# Mutating an antibody Fv against Ferrimonas SufE

The target is SufE from Ferrimonas, a protein associated with iron-sulfur metabolism. The site is a patch of helices and neighbouring loops, rich in arginine and lysine. All structures here are computed, and each outcome reflects a predicted interface rather than a measured affinity.

Target sequence: MIPSEAAFRENPVGPTLTREQLDAELKAQGHWQGRYRLLMKLGSRMPALAPQWHKADAEVAGCESATWLYHQELEGRHYFLADSEARIVRGLLVLVLAACNGRSSAELAQVGLDEWFRELGLADHLSPSRASGLNAVVRQILALADQI

Starting design: VH: DVQLQESGPSLVKPSQTLSLTCSVTGDSVSSDDWSWIRKFPGNRLEYMGFVNSVGGPYYNPSLKSRISITRDTSKNQYYLDLNSVTTEDTATYYCANFFLEYWGQGTLVTVSA VL: DIVLTQSPATLSVTPGNSVSLSCRASQSVYKFLHWYQQKSHESPRLLIKYASTLVSGIPSRFSGSGSGTDFTLSINSVETEDFGMYFCQQDEGLPLTFGGGTKLEIK

The two are predicted to dock like this:
């Protein structure tokens, strides 16, 4: 099935690792290599999904590395859990989840992920395959939130 | 100037728990993520896992539920516990930082009846 | 797991000659491939990070090249202190993995 309601509510990405904090920390890095290293360390703070949740039907299509996404709507707000085999993808997922977790559908429509990723330099420095995978995750999040 | 030092028993009996300590100086254990790596006889290295800057662990799936990595910020130490050891767990155990830039000296642990 | 295959397993060289060590990954690790030296009774020492970036304090006779799945460590004019084990290591994917090593020994 899917992870427990408690797992979604207690995910630190969003409530504790906030978009505002992550934005400030990443922008304080002077070079892309520093941002890249920080992204990999941020990925270590995202809870891993237990192996039982590495299910094919939760896999995000279009990601070169295996990537899983789960969604639950609780009291009108959307919650996500994710994991990936690739360390940098885990860091990118932290950015996505920090922006999206605990948001209503209306708030998700206004989250502005494309603009934020451009400000952080992701478009200029991610390989095409990493950029494509990230876009696939974002599209799936928005699609799941629109299933009203 | 970050330094890491492993400590613990050099001999452990099969089925027991192998417990090691890494003492960190020159940096706070809260300021980085910290890893355990082991090197088997025959020069094969295995990444075991890490504990992150807020105490959350990652474990190599090859170790399943046998492994625990924890820390004590007041002592500036982090720990490895490996349960139910066999002779195949005989190895030199290293502590290291997240990016494997700083390594301890290593400690040989022999698992023998 | 991403498998790193190093070749040759053993490389015998006369000091002063140049050598190249190979590391091949079972899938792309992009540039996230690092090289370590380990001498007897010592811990691993990072030589090259991100395929080709020489670590501060490492002699310039060491260099690295490659990306994706095929990587090379080169040592120009091997010196006696260079003998020992060499490992590649990837940190693109979890778990981190190491190659099986190349032993560089005196001919």
């Amino acid at each position: 099935m899917i992870p427990s309601e408690a797992a979604f509510r207690e995910n630190p990405v969003g409530p504790t690792l906030t978009r505002e904090q992550l934005d400030a920390e990443l922008k304080a890095q002077g070079h892309w290599q520093g941002r890249y290293r920080l992204l990999m360390k941020l990925g270590s703070r995202m809870p891993a999904l237990a192996p039982q949740w590495h299910k094919a039907d939760a896999e995000v299509a279009g990601c070169e590395s295996a990537t899983w996404l789960y969604h639950q709507e609780l009291e009108g707000r959307h919650y996500f859990l994710a994991d990936s085999e690739a360390r940098i993808v885990r860091g990118l997922l932290v950015l996505v989840l920090a922006a999206c977790n605990g948001r209503s559908s209306a708030e998700l429509a206004q989250v502005g992920l494309d603009e934020w990723f451009r400000e952080l330099g992701l478009a200029d420095h991610l390989s095409p395959s990493r950029a494509s995978g990230l876009n696939a995750v974002v599209r799936q999040i928005l699609a799941l939130a629109d299933q009203i | 100037d970050v330094q890491l030092q492993e400590s613990g028993p050099s001999l452990v009996k099969p089925s027991q728990t192998l417990s090691l300590t890494c003492s960190v100086t020159g940096d706070s254990v809260s300021s980085d993520d910290w890893s355990w790596i082991r090197k088997f006889p025959g020069n094969r290295l295995e990444y075991m896992g890490f504990v992150n800057s807020v105490g959350g662990p990652y474990y190599n799936p090859s170790l399943k539920s046998r492994i625990s990595i924890t820390r004590d910020t007041s002592k500036n130490q982090y720990y490895l516990d490996l349960n139910s050891v066999t002779t195949e767990d005989t190895a030199t155990y290293y502590c290291a930082n997240f990016f494997l830039e700083y390594w301890g000296q290593g400690t040989l642990v022999t698992v023998s009846a | 797991d991403i498998v790193l295959t190093q070749s040759p397993a053993t490389l015998s060289v006369t000091p002063g000659n140049s050598v190249s060590l190979s590391c091949r990954a079972s899938q792309s690790v992009y540039k996230f491939l690092h090289w370590y030296q380990q001498k007897s009774h010592e811990s691993p020492r990072l030589l090259i990070k991100y395929a080709s970036t020489l670590v501060s304090g490492i002699p310039s006779r060491f260099s690295g090249s490659g990306s994706g799945t095929d990587f090379t460590l080169s040592i120009n004019s091997v010196e006696t202190e260079d003998f020992g084990m060499y490992f590649c290591q990837q940190d693109e994917g979890l778990p981190l993995t190491f190659g099986g090593g190349t032993k560089l020994e005196i001919k």

Numbering runs sequentially along each chain, not by an antibody convention. Each step mutates the best design so far and is compared with it.

## Step 1: F to E at heavy-chain position 98

If F becomes E here, binding is likely to be far poorer. Heavy-chain F98, in CDR-H3, rests against target M40, K41 and R87, whereas the mutant has no reliable pose. Despite the positive charges nearby, a carboxylate seems a poor substitute for a ring covering methionine and the aliphatic stems of lysine and arginine.

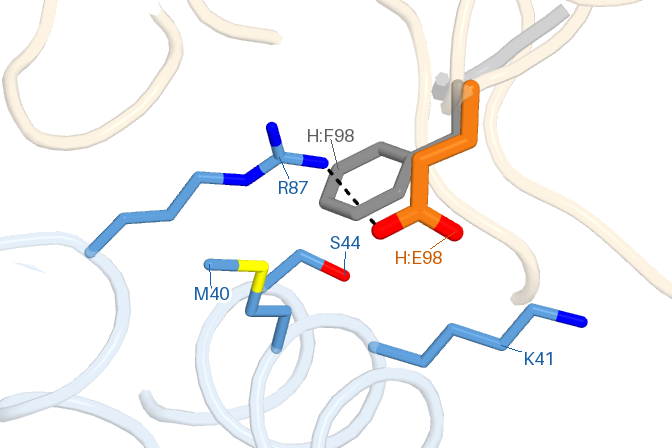
F to E at heavy-chain position 98 near target M40, K41, S44 and R87, with the old side chain gray, the new one orange and target residues blue. Dashes in these pictures mark polar contacts in a single prediction; the text goes by what most predictions agree on, which may be fewer bonds.

## Step 2: F to L at heavy-chain position 98, Y to F at light-chain position 30

After these mutations, the binder is predicted to hold the target much more loosely. Leucine removes the heavy-chain ring, while phenylalanine removes the hydroxyl of light-chain Y30, a CDR-L1 residue that hydrogen-bonds to target E64 and S129 and leans on R130. No dependable pose emerges, and either change could be responsible.

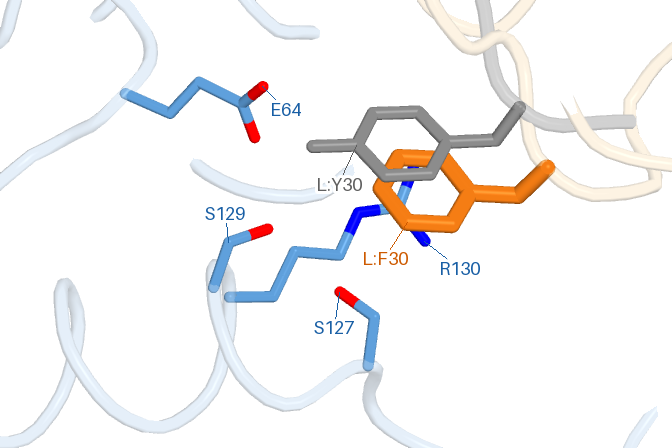
Y to F at light-chain position 30, with target E64, S127, S129 and R130.

## Step 3: F to L at heavy-chain position 98, L to Q at light-chain position 96

With this pair in place, predicted binding falls sharply. Heavy-chain F98 and light-chain L96, in CDR-L3, both flank target R87, and the new pose is uncertain. The heavy-chain leucine is common to this step and the previous one, making it a suspect, though it is never tested alone.

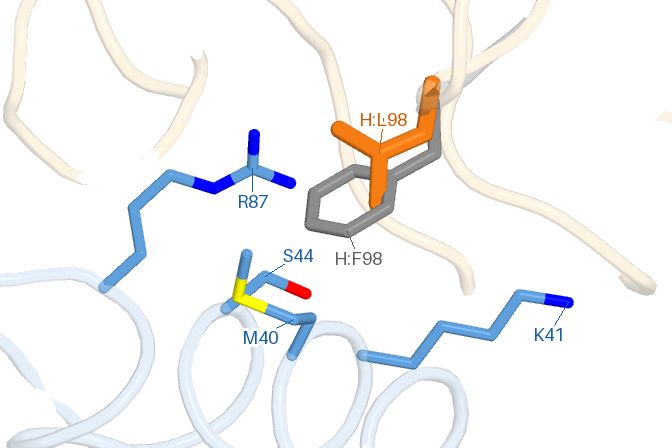
F to L at heavy-chain position 98, with target M40, K41, S44 and R87.

## Step 4: D to G at light-chain position 91

This mutation stabilizes the modelled complex and is carried forward. Light-chain D91, in CDR-L3, lies against target R87 and forms a salt bridge with it; glycine hydrogen-bonds to R87 through its backbone instead. Removing the side chain may let the arginine settle closer to the loop.

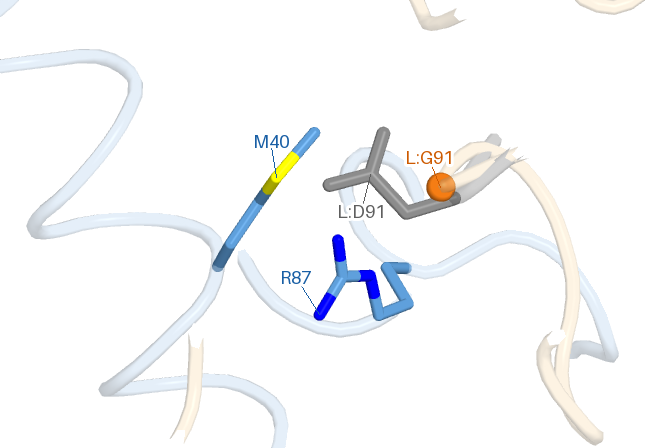
D to G at light-chain position 91, with target M40 and R87.

## Step 5: D to K at heavy-chain position 32, D to W at heavy-chain position 33

If both CDR-H1 mutations are made, binding is expected to be much poorer. Heavy-chain D32 forms a salt bridge with target K41, and heavy-chain D33 hydrogen-bonds to target S44. The mutant cannot be placed with confidence, perhaps because of lysine repulsion, tryptophan bulk or both.

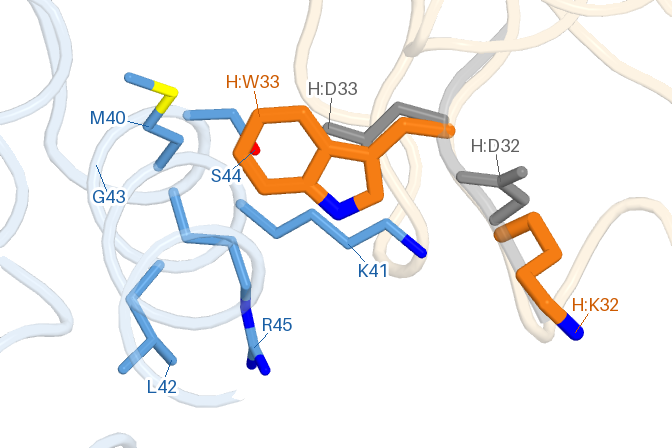
D to K and D to W at heavy-chain positions 32 and 33, laid onto the earlier pose beside target M40 through R45.

## Step 6: K to P at light-chain position 31, L to I at light-chain position 94

After these mutations, the modelled binder grips more tightly, and both are kept. Light-chain K31 has no stable contact, but proline meets target W32. Isoleucine keeps the backbone hydrogen bond to target E85 and extends leucine's packing from R87 to E85 and A86.

Light-chain F32 also gains target I88, and light-chain Y50 gains target W32, while light-chain Y30 loses its contacts with target E64, S129 and R130. The added nonpolar contact seems to outweigh that loss, though neither mutation can be credited alone.

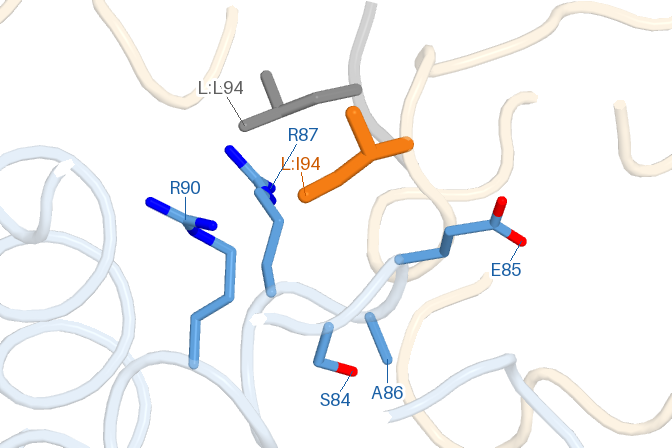
L to I at light-chain position 94, with target S84, E85, A86, R87 and R90.

## Step 7: P to N at light-chain position 31, I to L at light-chain position 94

With these substitutions, computed binding falls. Asparagine loses proline's contact with target W32, and leucine keeps the backbone bond but packs only against target R87. Light-chain Y30 recovers target E64 and R130 as the new contacts of light-chain F32 and Y50 disappear, largely undoing the previous rearrangement.

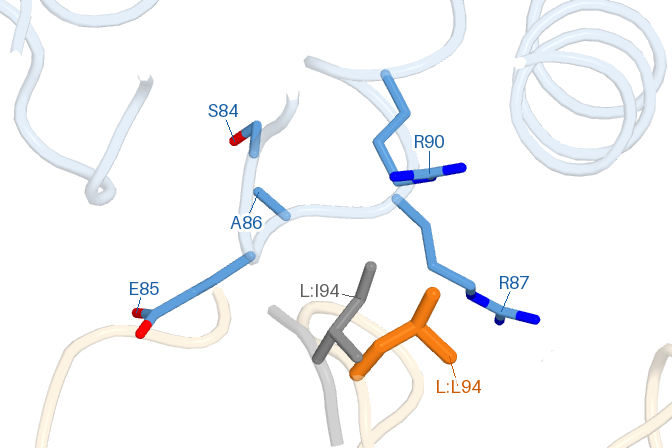
I to L at light-chain position 94, with target S84, E85, A86, R87 and R90.

## Step 8: G to N at light-chain position 91, G to V at light-chain position 93

The predicted outcome is a less stable complex. Asparagine retains the backbone bond to target R87. Valine only grazes target S65, E85, A86 and R130, much as glycine grazes E85, and light-chain E92 loses target A86. Either added side chain may crowd CDR-L3.

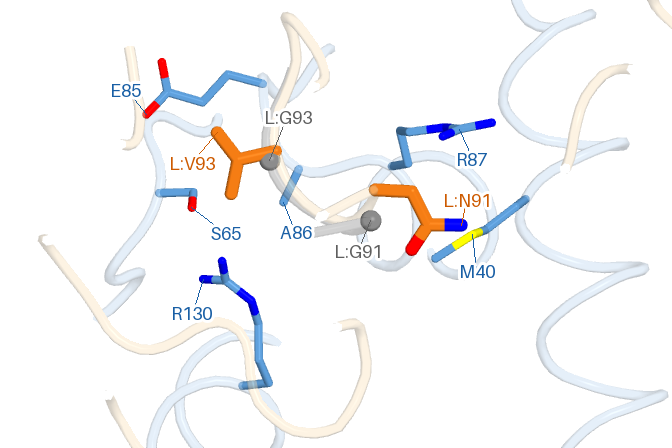
G to N and G to V at light-chain positions 91 and 93, with target M40, S65, E85, A86, R87 and R130.

## Step 9: F to R at heavy-chain position 99, Y to K at light-chain position 30

If these mutations are made, binding is likely to be far weaker. Heavy-chain F99, in CDR-H3, nestles against target R37, M40 and K41, while light-chain Y30 now only brushes target H125, L126 and S127. The mutant has no trustworthy pose; adding positive charges against a basic surface is a plausible cause.

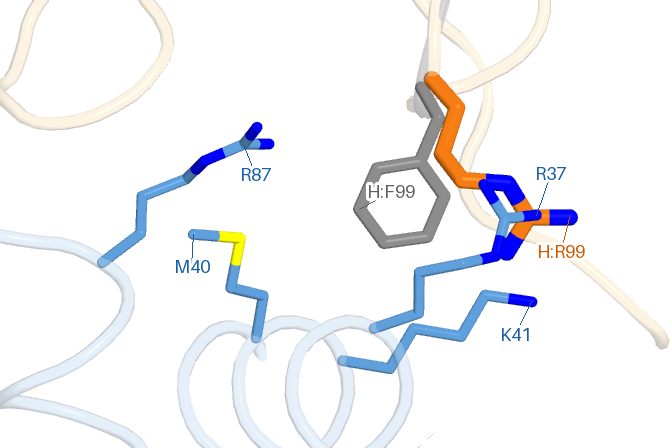
F to R at heavy-chain position 99, laid onto the earlier pose beside target R37, M40, K41 and R87.

## Step 10: N to T at heavy-chain position 52

After this mutation, the predicted hold is much looser. Heavy-chain N52, in CDR-H2, hydrogen-bonds to the backbone of target S44. Threonine rests on target R45 instead, and is probably too short to make that bond.

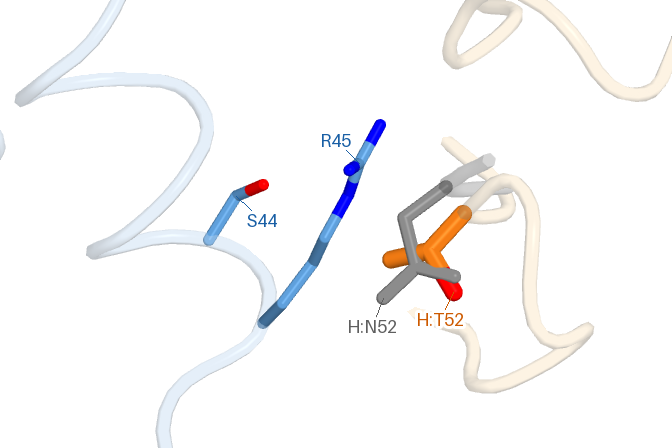
N to T at heavy-chain position 52, with target S44 and R45.

## Step 11: P to D at light-chain position 31, I to V at light-chain position 94

With this pair in place, modelled binding drops. Aspartate loses target W32, and valine keeps target E85 and R87 but misses A86. As in step 7, light-chain Y30 regains old contacts while light-chain F32 and Y50 lose their new ones, again suggesting that proline and isoleucine together support the preferred arrangement.

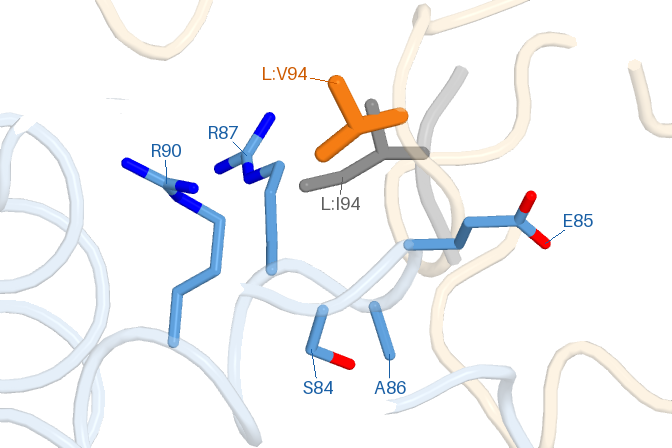
I to V at light-chain position 94, with target S84, E85, A86, R87 and R90.

## Step 12: F to S at heavy-chain position 99

This mutation strongly destabilizes the computed complex. Serine makes no lasting contact where the ring covers target R37, M40 and K41. Heavy-chain F98 and light-chain E92 lose packing too, so the ring may brace the wider interface.

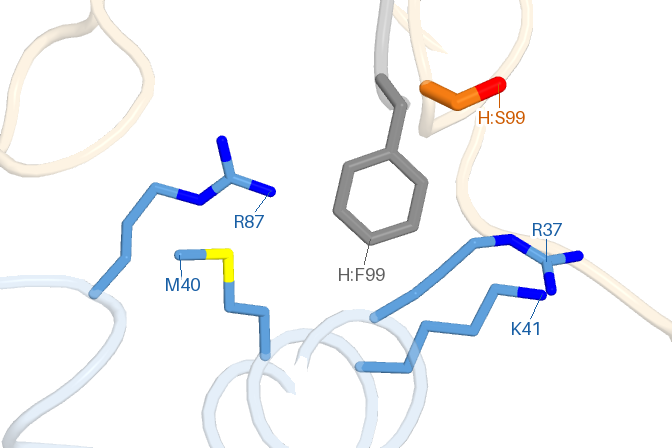
F to S at heavy-chain position 99, with target R37, M40, K41 and R87.

## Step 13: G to L at light-chain position 91

If G becomes L here, binding is expected to be far poorer. The backbone bond to target R87 disappears, leucine only skims target M40 and R87, and light-chain Y50 and E92 lose packing. Taken with the aspartate and asparagine variants, this suggests little room for a side chain.

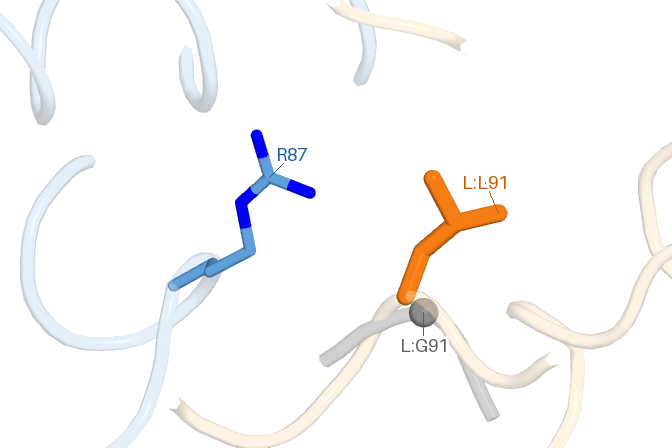
G to L at light-chain position 91, with target R87.

## Step 14: K to D at light-chain position 49

After this mutation, the binder is predicted to hold about as tightly, and the change is not kept. The framework lysine scarcely reaches target Q33, and aspartate makes no consistent contact, so charge seems to matter little here.

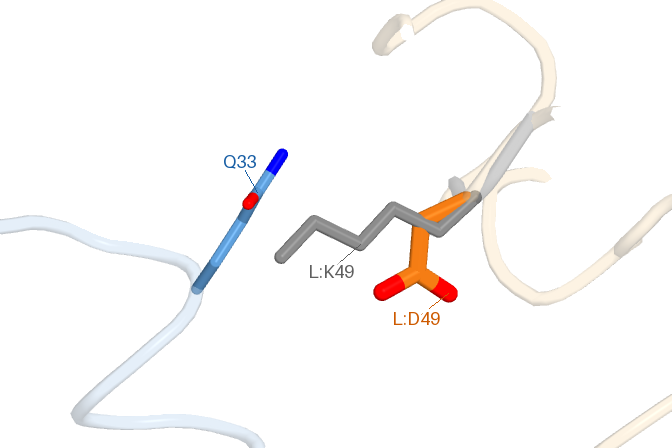
K to D at light-chain position 49, with target Q33.

## Step 15: F to Y at heavy-chain position 99

With tyrosine in place, predicted binding falls steeply. It keeps target R37 and K41 and adds a hydrogen bond to the R37 backbone, but loses M40. Light-chain G91 also loses its bond to target R87. Accommodating the hydroxyl may shift the ring and its neighbours.

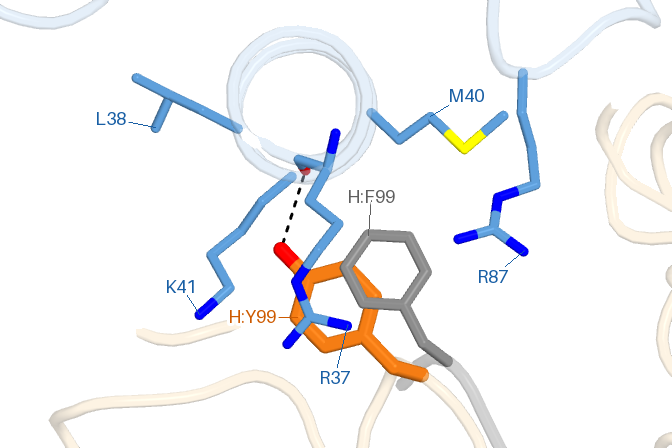
F to Y at heavy-chain position 99, with target R37, L38, M40, K41 and R87.

## Step 16: S to D at heavy-chain position 53, G to Q at light-chain position 93

These mutations stabilize the modelled complex and are carried forward. In CDR-H2, aspartate turns serine's glancing contact with target R45 into a salt bridge. Glutamine hydrogen-bonds to target S65 and lies against E85, which glycine hardly reaches.

Light-chain Q27 and S28 gain hydrogen bonds to target R130, although heavy-chain F98 and light-chain E92 give up some packing. Both new side chains find suitable polar partners, but their contributions cannot be separated.

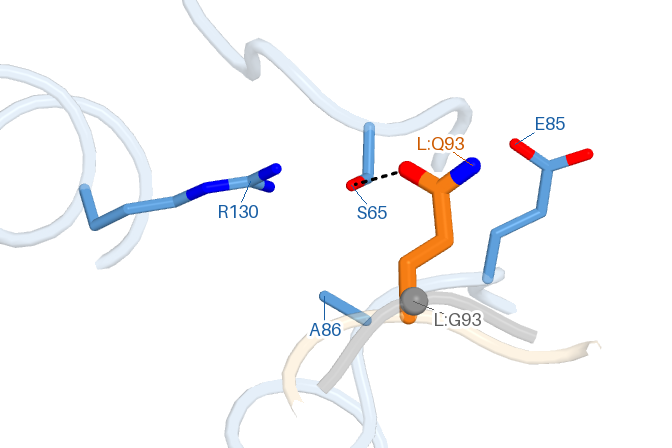
G to Q at light-chain position 93, with target S65, E85, A86 and R130.

## Step 17: F to V at heavy-chain position 50, S to L at light-chain position 28

If both mutations are made, binding is likely to be poorer. In CDR-H2, valine loses the ring's contact with target S44. In CDR-L1, serine hydrogen-bonds to target S127 and, through its backbone, to E64 and R130; leucine merely rests on S127. Either loss could explain the decline.

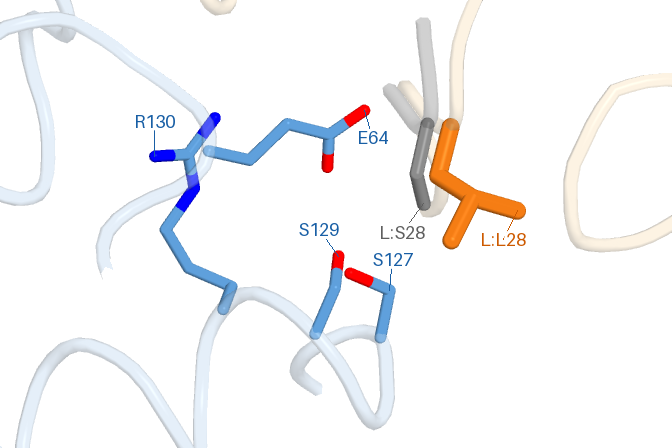
S to L at light-chain position 28, with target E64, S127, S129 and R130.

## The best design

The design from step 16 is best overall, with a confidently modelled interface and far better predicted binding than the start. It carries heavy-chain D53 and light-chain P31, G91, Q93 and I94.

Final design: VH: DVQLQESGPSLVKPSQTLSLTCSVTGDSVSSDDWSWIRKFPGNRLEYMGFVNDVGGPYYNPSLKSRISITRDTSKNQYYLDLNSVTTEDTATYYCANFFLEYWGQGTLVTVSA VL: DIVLTQSPATLSVTPGNSVSLSCRASQSVYPFLHWYQQKSHESPRLLIKYASTLVSGIPSRFSGSGSGTDFTLSINSVETEDFGMYFCQQGEQIPLTFGGGTKLEIK

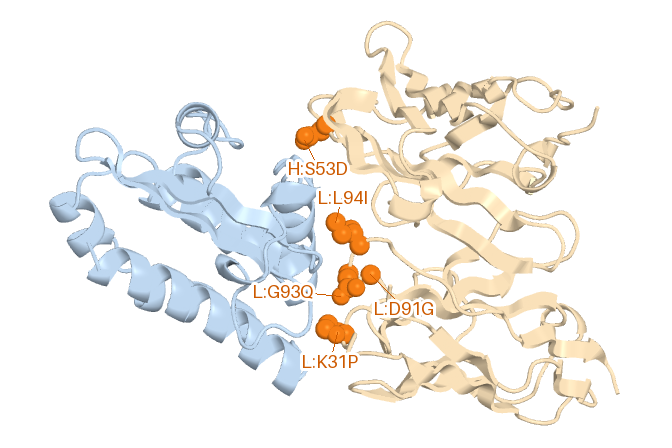
The final complex, with the target pale blue, the binder pale orange and side chains that differ from the start as orange spheres.

## What this target wants

The predictions favor phenylalanines at heavy-chain positions 98 and 99, covering target M40 and K41, with acidic heavy-chain D32, D53 and E101 around them to meet target K41, R45 and R37. Heavy-chain N52 supplies the reach to bond with the target S44 backbone.

In CDR-L3, they favor glycine at light-chain position 91, leaving room for target R87, while light-chain E92 pairs with target R130. Other support comes from paired mutations: nonpolar light-chain P31 and I94 against target W32 and the E85 to R87 stretch, and polar light-chain Q93 toward target S65, introduced with heavy-chain D53.

They disfavor replacing either CDR-H3 phenylalanine, even with tyrosine at heavy-chain position 99, and adding bulk at light-chain position 91. Both variants that add positive charge also fare poorly. An extra salt bridge or hydrogen bond appears to help only where it preserves the surrounding fit.